Interviewer: A glutamine sits between a lysine and a glycine in an exposed loop of KhpA, an RNA-binding protein from Bacillales. That loop is part of our site, and the binder is an antibody Fv.

The target is MKQLIETIVKPLVDFPDDVLVDVIEEDHRVTYKLSVNKIDMGKVIGKQGRVAKAIRTVVYAAGSSQQKKIFLEISE

The starting design is VH: EVQLVQSGGGLVKPGGSLRLSCAASGITSKYDGNSWVRQAPGKGLEWVSVIDYERDTYYADSVKGRFTISRDNSKNTLYLQMNSLRAEDTAVYYCARQSLWGPAGNILGYWGQGTLVTVSS VL: DIQMTQSPSSLSASVGDRVTITCRASQSIFFDFNWYQQKPGKAPKLLIYAADRLYSGVPSRFSGSGSETEFTLTISSLHPDDFATYYCQQTWGINHFTFGQGTKVEIK

In silico complex, binder last:
């Protein structure tokens, strides 16, 4: 999952080396915390939030076979 | 904590105009959206409008062309300009601050106290 | 637009009862779903976000479940403070969030 998120996000940004995905694992869920360079935050959200929605859709679909609920958090 | 304090409501005749204000205090993210949600007397919640961090605006079909959402970042204040008011616009109007990208998407975690708008002859 | 249908529209219950409220979405919204509580004359309060996560300060007798199109709010043991109207909300639609019509929980 972490590598999938990185693979999706790195081509979208100007500073791919600043892309970080932290994993917070809990009993019933896993939260992936995506951090990007603040200059790139608008590219990851996209116009009308369309890019962020697309990323979240792919991540939730890819994680639907797992026994834990998958959450994606985007931060600067 | 974020606090949202509203002003600008009142009684107006059909065809009239009002401007609602919603001032935010506390620590806020510049990527938060700002929304207006209304509730007619005895009815449920209806989303009205949102302005995103890039100042792109979106409206419910029922208010398009009549209402304008805007924000003043220097005052951390959200506005709703309501023109050509109709009786069906009578409602309590809430502002809400929209967290865009928490664990599950958008959350309306902070709400103003509500401002009554009455449109009556 | 994504339609959110709540059931029941109202219910009567006694203190100590288990209460369940259901909300159905017209398409899959995964976990992008919230529950709100509203008392007369007050702004709504967020109870549950991400379908099953308690918001800060919400008592543990509230719980949420469901995903995709079917979601439930459960109050395990009703308190006097819980008589209110409850609204579901989808947040899957970017910039077009919709609420259910509400469920009024009244004291018997």
């Amino acid at each position: 999952m972490k590598q999938l998120i990185e693979t999706i996000v790195k081509p979208l940004v100007d500073f791919p080396d600043d892309v970080l995905v932290d994993v917070i694992e809990e009993d019933h869920r896993v939260t992936y915390k995506l951090s990007v360079n603040k200059i790139d935050m608008g590219k990851v959200i996209g116009k009308q939030g369309r890019v962020a929605k697309a990323i979240r859709t792919v991540v939730y679909a890819a994680g639907s076979s797992q026994q834990k609920k998958i959450f994606l958090e985007i931060s600067e | 904590e974020v606090q949202l304090v509203q002003s600008g409501g009142g009684l107006v005749k059909p065809g009239g105009s009002l401007r609602l204000s919603c001032a935010a205090s506390g620590i806020t993210s510049k990527y938060d959206g700002n929304s207006w949600v209304r509730q007619a007397p005895g009815k449920g919640l209806e989303w009205v409008s949102v302005i995103d961090y890039e100042r792109d605006t979106y409206y419910a079909d029922s208010v398009k062309g009549r209402f304008t959402i805007s924000r003043d970042n220097s005052k951390n204040t959200l506005y709703l300009q309501m023109n050509s008011l109709r009786a069906e616009d009578t409602a309590v109007y809430y502002c809400a601050r929209q967290s865009l990208w928490g664990p599950a998407g958008n959350i309306l975690g902070y709400w103003g106290q509500g401002t009554l708008v009455t449109v009556s002859s | 637009d994504i339609q959110m249908t709540q059931s029941p529209s109202s219910l009567s219950a006694s203190v100590g009862d288990r209460v369940t409220i259901t909300c159905r979405a017209s398409q899959s919204i995964f976990f992008d779903f919230n529950w709100y509580q509203q008392k007369p004359g007050k702004a709504p309060k967020l109870l549950i976000y991400a379908a099953d996560r308690l918001y800060s300060g919400v008592p543990s007798r509230f719980s949420g479940s469901g995903s995709e199109t079917e979601f439930t709010l459960t109050i395990s043991s009703l308190h006097p403070d819980d008589f209110a109207t409850y609204y579901c909300q989808q947040t899957w639609g970017i910039n077009h969030f919709t609420f259910g019509q509400g469920t009024k929980v009244e004291i018997k």

What should I know first?

Designer: The complexes are modeled and every binding outcome is a prediction, with nothing measured. Numbering runs sequentially along each chain, and residues without a heavy-chain or light-chain label belong to the target. Your glutamine is Q48.

Interviewer: Take heavy-chain G102S with light-chain D32E. The CDR-H3 glycine's backbone hydrogen-bonds to R56, and the CDR-L1 aspartate grazes Y60. Does the pair strengthen binding?

Designer: No, predicted binding stays roughly where it was. Serine keeps the backbone bond, which needs no particular side chain, and glutamate only brushes K53. The start remains our working design.

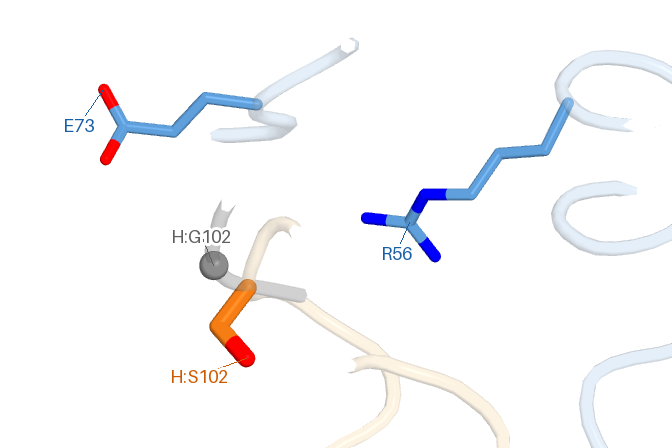
Heavy-chain G102S near R56 and E73, with the old side chain gray, the new one orange and target residues blue. Only one of the repeated predictions is pictured each time, with dashes for its possible hydrogen bonds; a bond that most other predictions lack is treated as absent in the text.

Interviewer: In CDR-L2, light-chain A50 rests on F71 and light-chain D52 forms a salt bridge with K69. Would light-chain A50W/D52G be a stronger or weaker candidate?

Designer: Neither; it is predicted to be equivalent, so we leave it. The pose is too uncertain to show whether anything replaces the salt bridge.

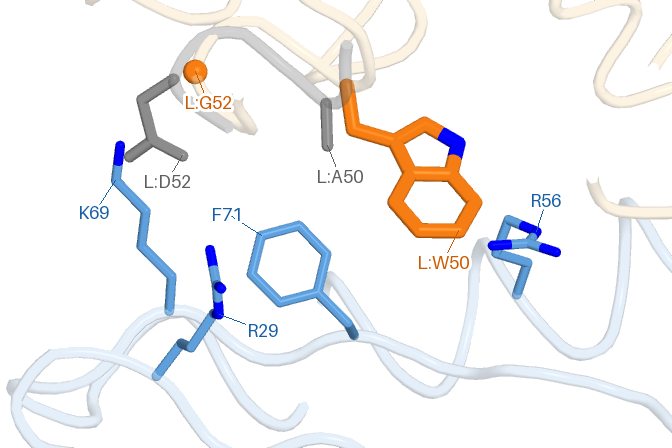
Light-chain A50W/D52G laid onto the earlier pose, with R29, R56, K69 and F71.

Interviewer: Heavy-chain Y53R with light-chain A50D replaces a CDR-H2 tyrosine lying against I45 and that alanine on F71. Would dropping it mean missing a better binder?

Designer: No, drop it; predicted binding declines. There is no reliable pose, but both mutations put charge beside hydrophobic residues, so either could be responsible.

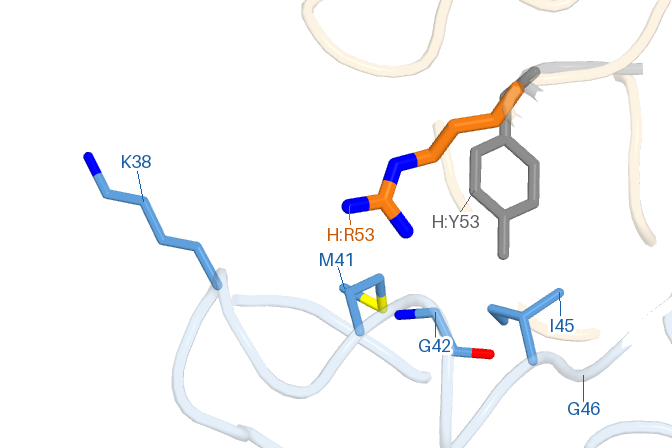
Heavy-chain Y53R near M41, G42, I45 and G46.

Interviewer: Light-chain I94, in CDR-L3, leans on G49 and K53. Does I94Q tighten the hold?

Designer: No, the prediction is about the same, and the working design stands. Glutamine cannot be placed confidently, but isoleucine seems dispensable here.

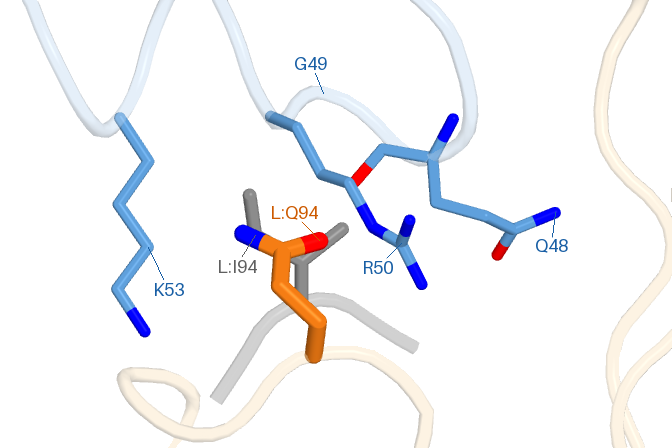
Light-chain I94Q near Q48, G49, R50 and K53.

Interviewer: Next is heavy-chain D56S with light-chain T91S. The CDR-H2 aspartate skims K47, and the threonine has no steady contact. Stronger or weaker?

Designer: Stronger in the prediction, so this becomes the working design. Heavy-chain S56 makes a backbone hydrogen bond to Q48, and heavy-chain L100 now packs there, though heavy-chain Y58 loses its bond to it. Light-chain S91 makes no steady contact. A closer fit around Q48 may explain the gain, but neither mutation is isolated.

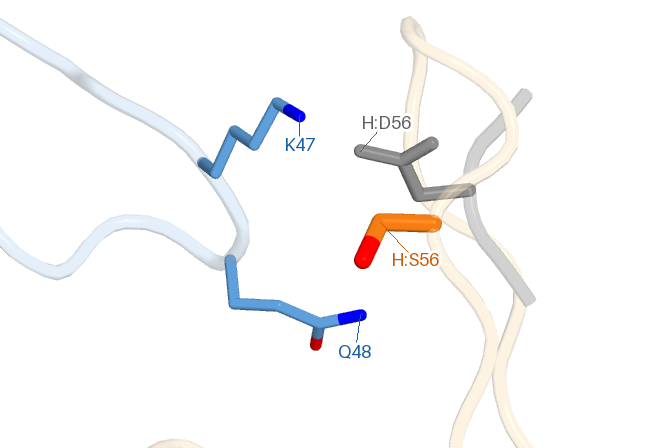
Heavy-chain D56S beside K47 and Q48.

Interviewer: Heavy-chain T57 just reaches Q48, while light-chain I94 now lies against Q48, R50 and K53. Would I miss anything by skipping heavy-chain T57S with light-chain I94L?

Designer: No, it is expected to bind about the same. Serine still grazes Q48, and leucine keeps R50 and K53, whose long aliphatic stems probably suit either isomer.

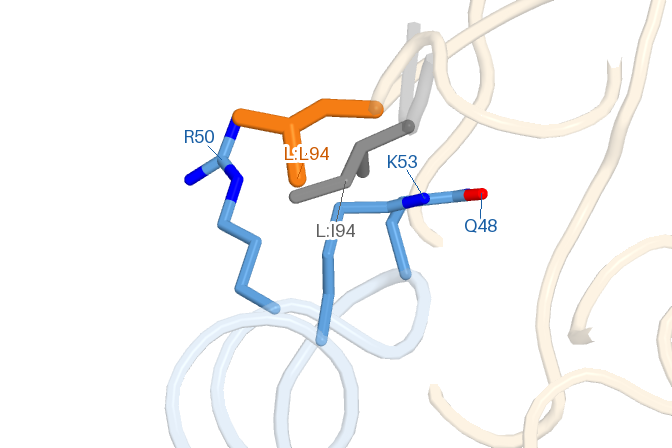
Light-chain I94L with Q48, R50 and K53.

Interviewer: Heavy-chain S29, in CDR-H1, brushes E76, and heavy-chain L100 packs against Q48. Does heavy-chain S29R/L100Q improve binding?

Designer: No, computed binding hardly moves, so neither is kept. Both new residues lack steady contacts, and heavy-chain S56 loses its bond to Q48. Gains elsewhere, including a salt bridge from light-chain D32 to R56, may compensate.

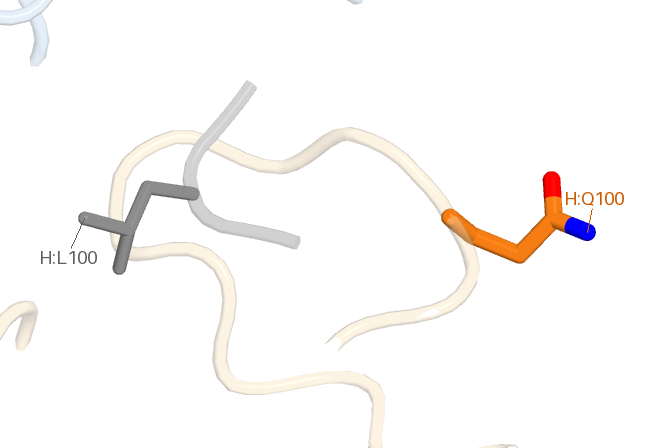
Heavy-chain L100Q, with the old binder laid onto the new pose and no target residue close enough to draw.

Interviewer: Light-chain N95, in CDR-L3, has no steady contact with the target. Is N95G a stronger or weaker candidate?

Designer: Stronger, the modeling suggests, and we carry it forward. Glycine makes no steady contact either, but heavy-chain Y31 gains packing on E76, heavy-chain L100 on I45 and light-chain F31 on T57. Perhaps losing the asparagine lets the loops settle differently.

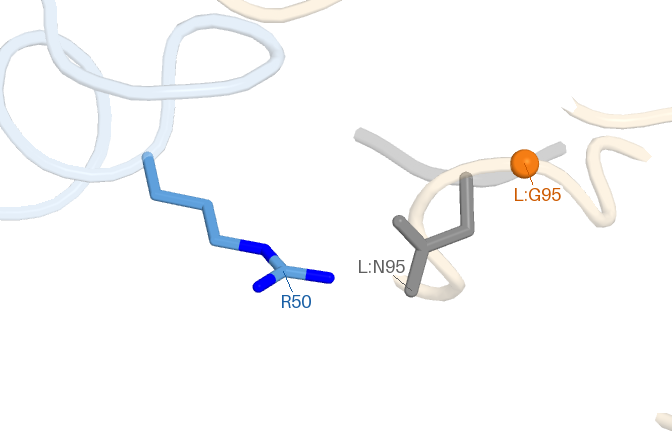
Light-chain N95G near R50.

Interviewer: Heavy-chain Y31 covers M41, I45 and E76. Light-chain W92 packs on K53 and shares a backbone hydrogen bond with it. Should I drop heavy-chain Y31R with light-chain W92L?

Designer: Yes, predicted binding falls sharply. No dependable pose emerges. Removing broad aromatic surfaces from both chains is a plausible cause, though I cannot divide the blame.

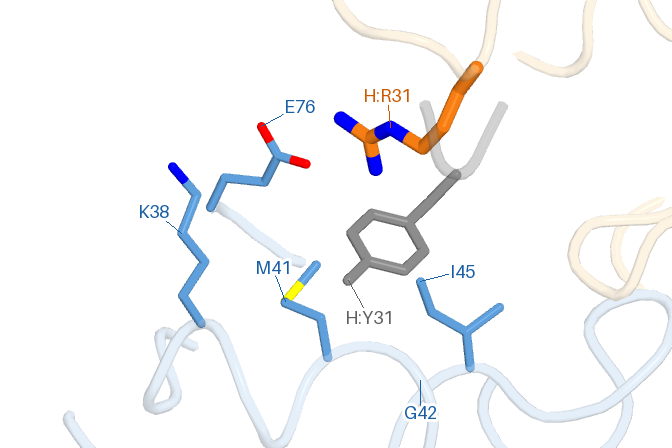
Heavy-chain Y31R laid onto the earlier pose, near M41, I45 and E76.

Interviewer: Heavy-chain Y53 now packs on G42 and I45 and hydrogen-bonds to the G42 backbone. Heavy-chain W101, in CDR-H3, only skims E73 through E76. Does heavy-chain Y53L/W101R strengthen the hold?

Designer: No, it is predicted to weaken, so we pass. The pose shifts, and arginine packs on M41 and pairs with E76, but leucine has no steady contact. The salt bridge may not repay the lost ring and hydroxyl.

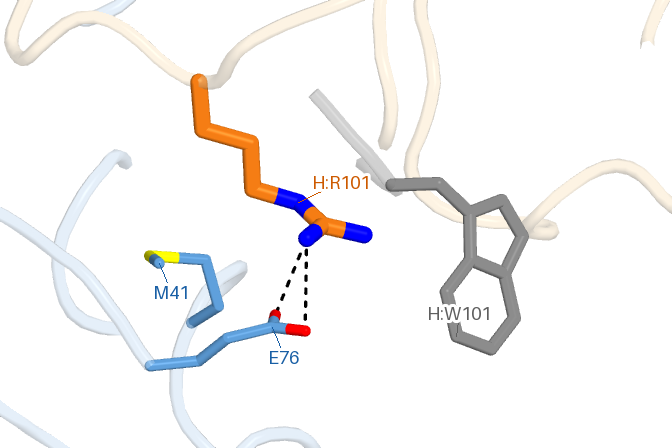
Heavy-chain W101R with M41 and E76, the old binder laid onto the new pose.

Interviewer: Heavy-chain S56 touches K47 and bonds to Q48, while light-chain D32 now pairs with K53. Is heavy-chain S56L with light-chain D32N stronger or weaker?

Designer: Weaker, by prediction, and we set it aside. Leucine keeps the backbone bond and packs on K47 and Q48, but asparagine has no steady contact. Losing a negative charge against this basic helix could be the cost, although other light-chain contacts rearrange too.

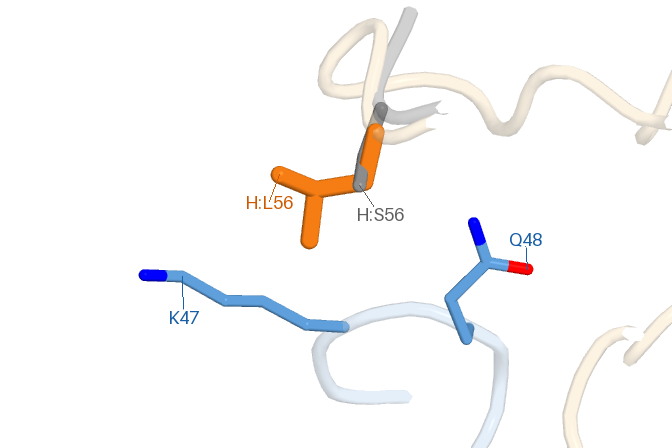
Heavy-chain S56L beside K47 and Q48.

Interviewer: Heavy-chain Y53L with light-chain I94D replaces the tyrosine on G42 and I45 and the isoleucine on Q48 and R50. Would omitting it cost us a better binder?

Designer: No, modeled binding declines. Aspartate forms salt bridges with R50 and K53, but the pose shifts and leucine only grazes M41 and G42. Each design lacking this tyrosine fares worse, which suggests it matters, though it never changes alone.

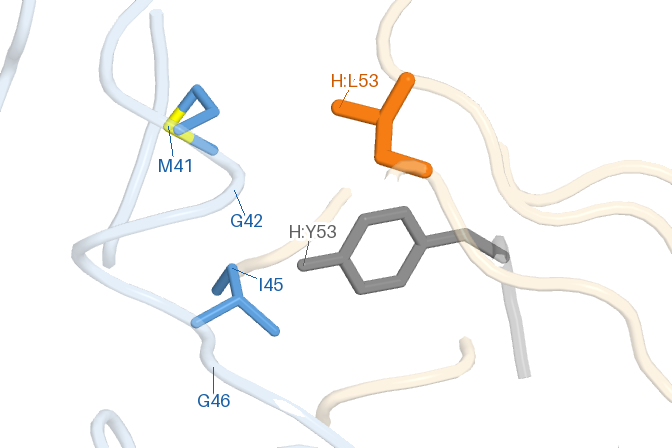
Heavy-chain Y53L near M41, G42, I45 and G46.

Interviewer: Light-chain D52 holds K69 through a salt bridge and a backbone hydrogen bond, and light-chain G95 has no steady contact. Does light-chain D52E/G95D strengthen binding?

Designer: Yes, in the prediction, making it the working design. Glutamate pairs with both R29 and K69 and packs on F71, while the new aspartate has no steady partner. Light-chain D32 loses its bridge to K53, but glutamate's longer reach may outweigh that. Added negative charge from the aspartate could also help.

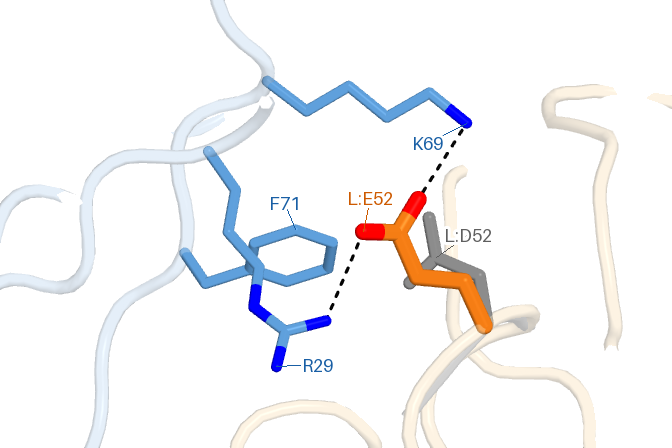
Light-chain D52E with R29, K69 and F71, the old binder laid onto the new pose.

Interviewer: Here heavy-chain S29 hydrogen-bonds to E76. Heavy-chain W101 packs on M41, I45 and I74, bonding backbone to backbone with I74. Is heavy-chain S29Y/W101M stronger or weaker?

Designer: It is predicted to be stronger, and we keep both. Tyrosine only brushes E76. Methionine retains the tryptophan's contacts and adds S75 and E76, while heavy-chain Q98 gains a hydrogen bond to Q48. A flexible hydrophobic side chain may fit better between helix and strand, though the pairing prevents firm credit.

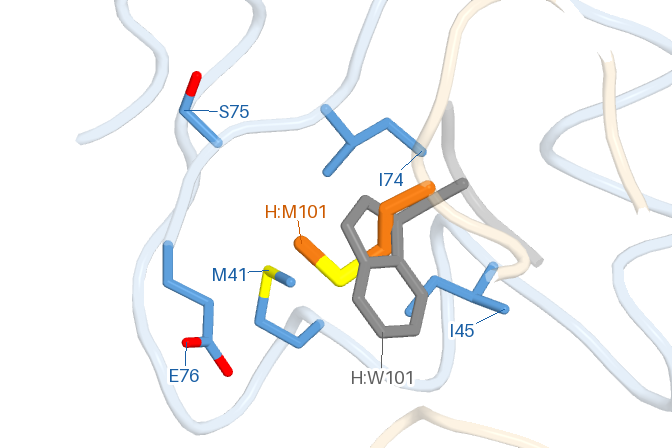
Heavy-chain W101M with M41, I45, I74, S75 and E76.

Interviewer: Heavy-chain G105, in CDR-H3, lightly touches R56. Would dropping G105F mean missing a better binder?

Designer: No, drop it; predicted binding is far weaker. Phenylalanine packs on A52, K53 and R56, but heavy-chain M101 loses its backbone bond to I74 and heavy-chain Q98 its bond to Q48. The ring probably pushes the loop out of place.

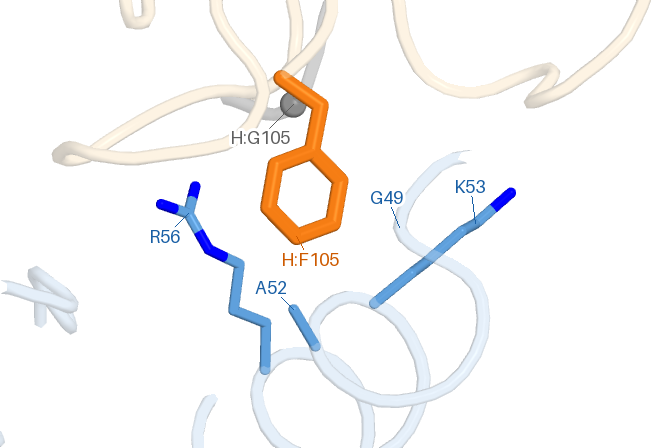
Heavy-chain G105F with G49, A52, K53 and R56.

Interviewer: Which design comes out best overall?

Designer: The one with heavy-chain S29Y/D56S/W101M and light-chain D52E/T91S/N95D. It is predicted to bind far better than the start, with moderate confidence in the interface.

Its sequence is VH: EVQLVQSGGGLVKPGGSLRLSCAASGITYKYDGNSWVRQAPGKGLEWVSVIDYERSTYYADSVKGRFTISRDNSKNTLYLQMNSLRAEDTAVYYCARQSLMGPAGNILGYWGQGTLVTVSS VL: DIQMTQSPSSLSASVGDRVTITCRASQSIFFDFNWYQQKPGKAPKLLIYAAERLYSGVPSRFSGSGSETEFTLTISSLHPDDFATYYCQQSWGIDHFTFGQGTKVEIK

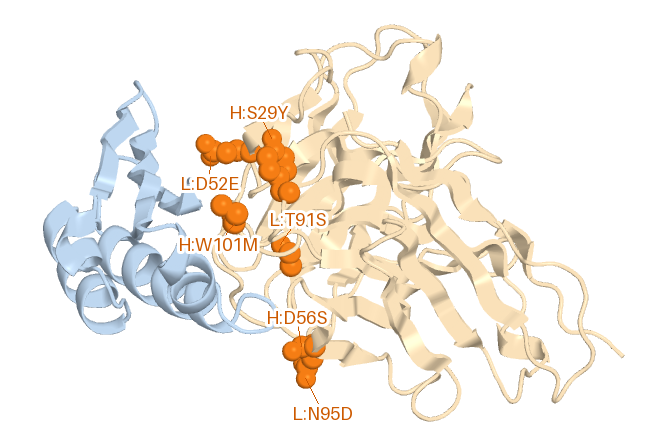
The final complex, with the target pale blue, the binder pale orange and changed side chains as orange spheres.

Interviewer: What does this target want from a binder?

Designer: The predictions favor hydrophobic cover for M41 and I45, from heavy-chain Y31, Y53, L100 and M101, with the methionine's backbone bonded to I74. Q48 takes hydrogen bonds from polar side chains at heavy-chain D52, Q98 and N106.

They also favor aromatics, with light-chain F30 and F31 around Y60 and F71, and light-chain W92 on K53 and T57. Acidic residues suit the basic surface, with light-chain E52 at R29 and K69, and light-chain D32 near K53 and R56. Light-chain position 94 tolerates some variety.

They argue against bulk at heavy-chain G105 and, less directly, against giving up the tyrosines over I45, even when new salt bridges appear elsewhere.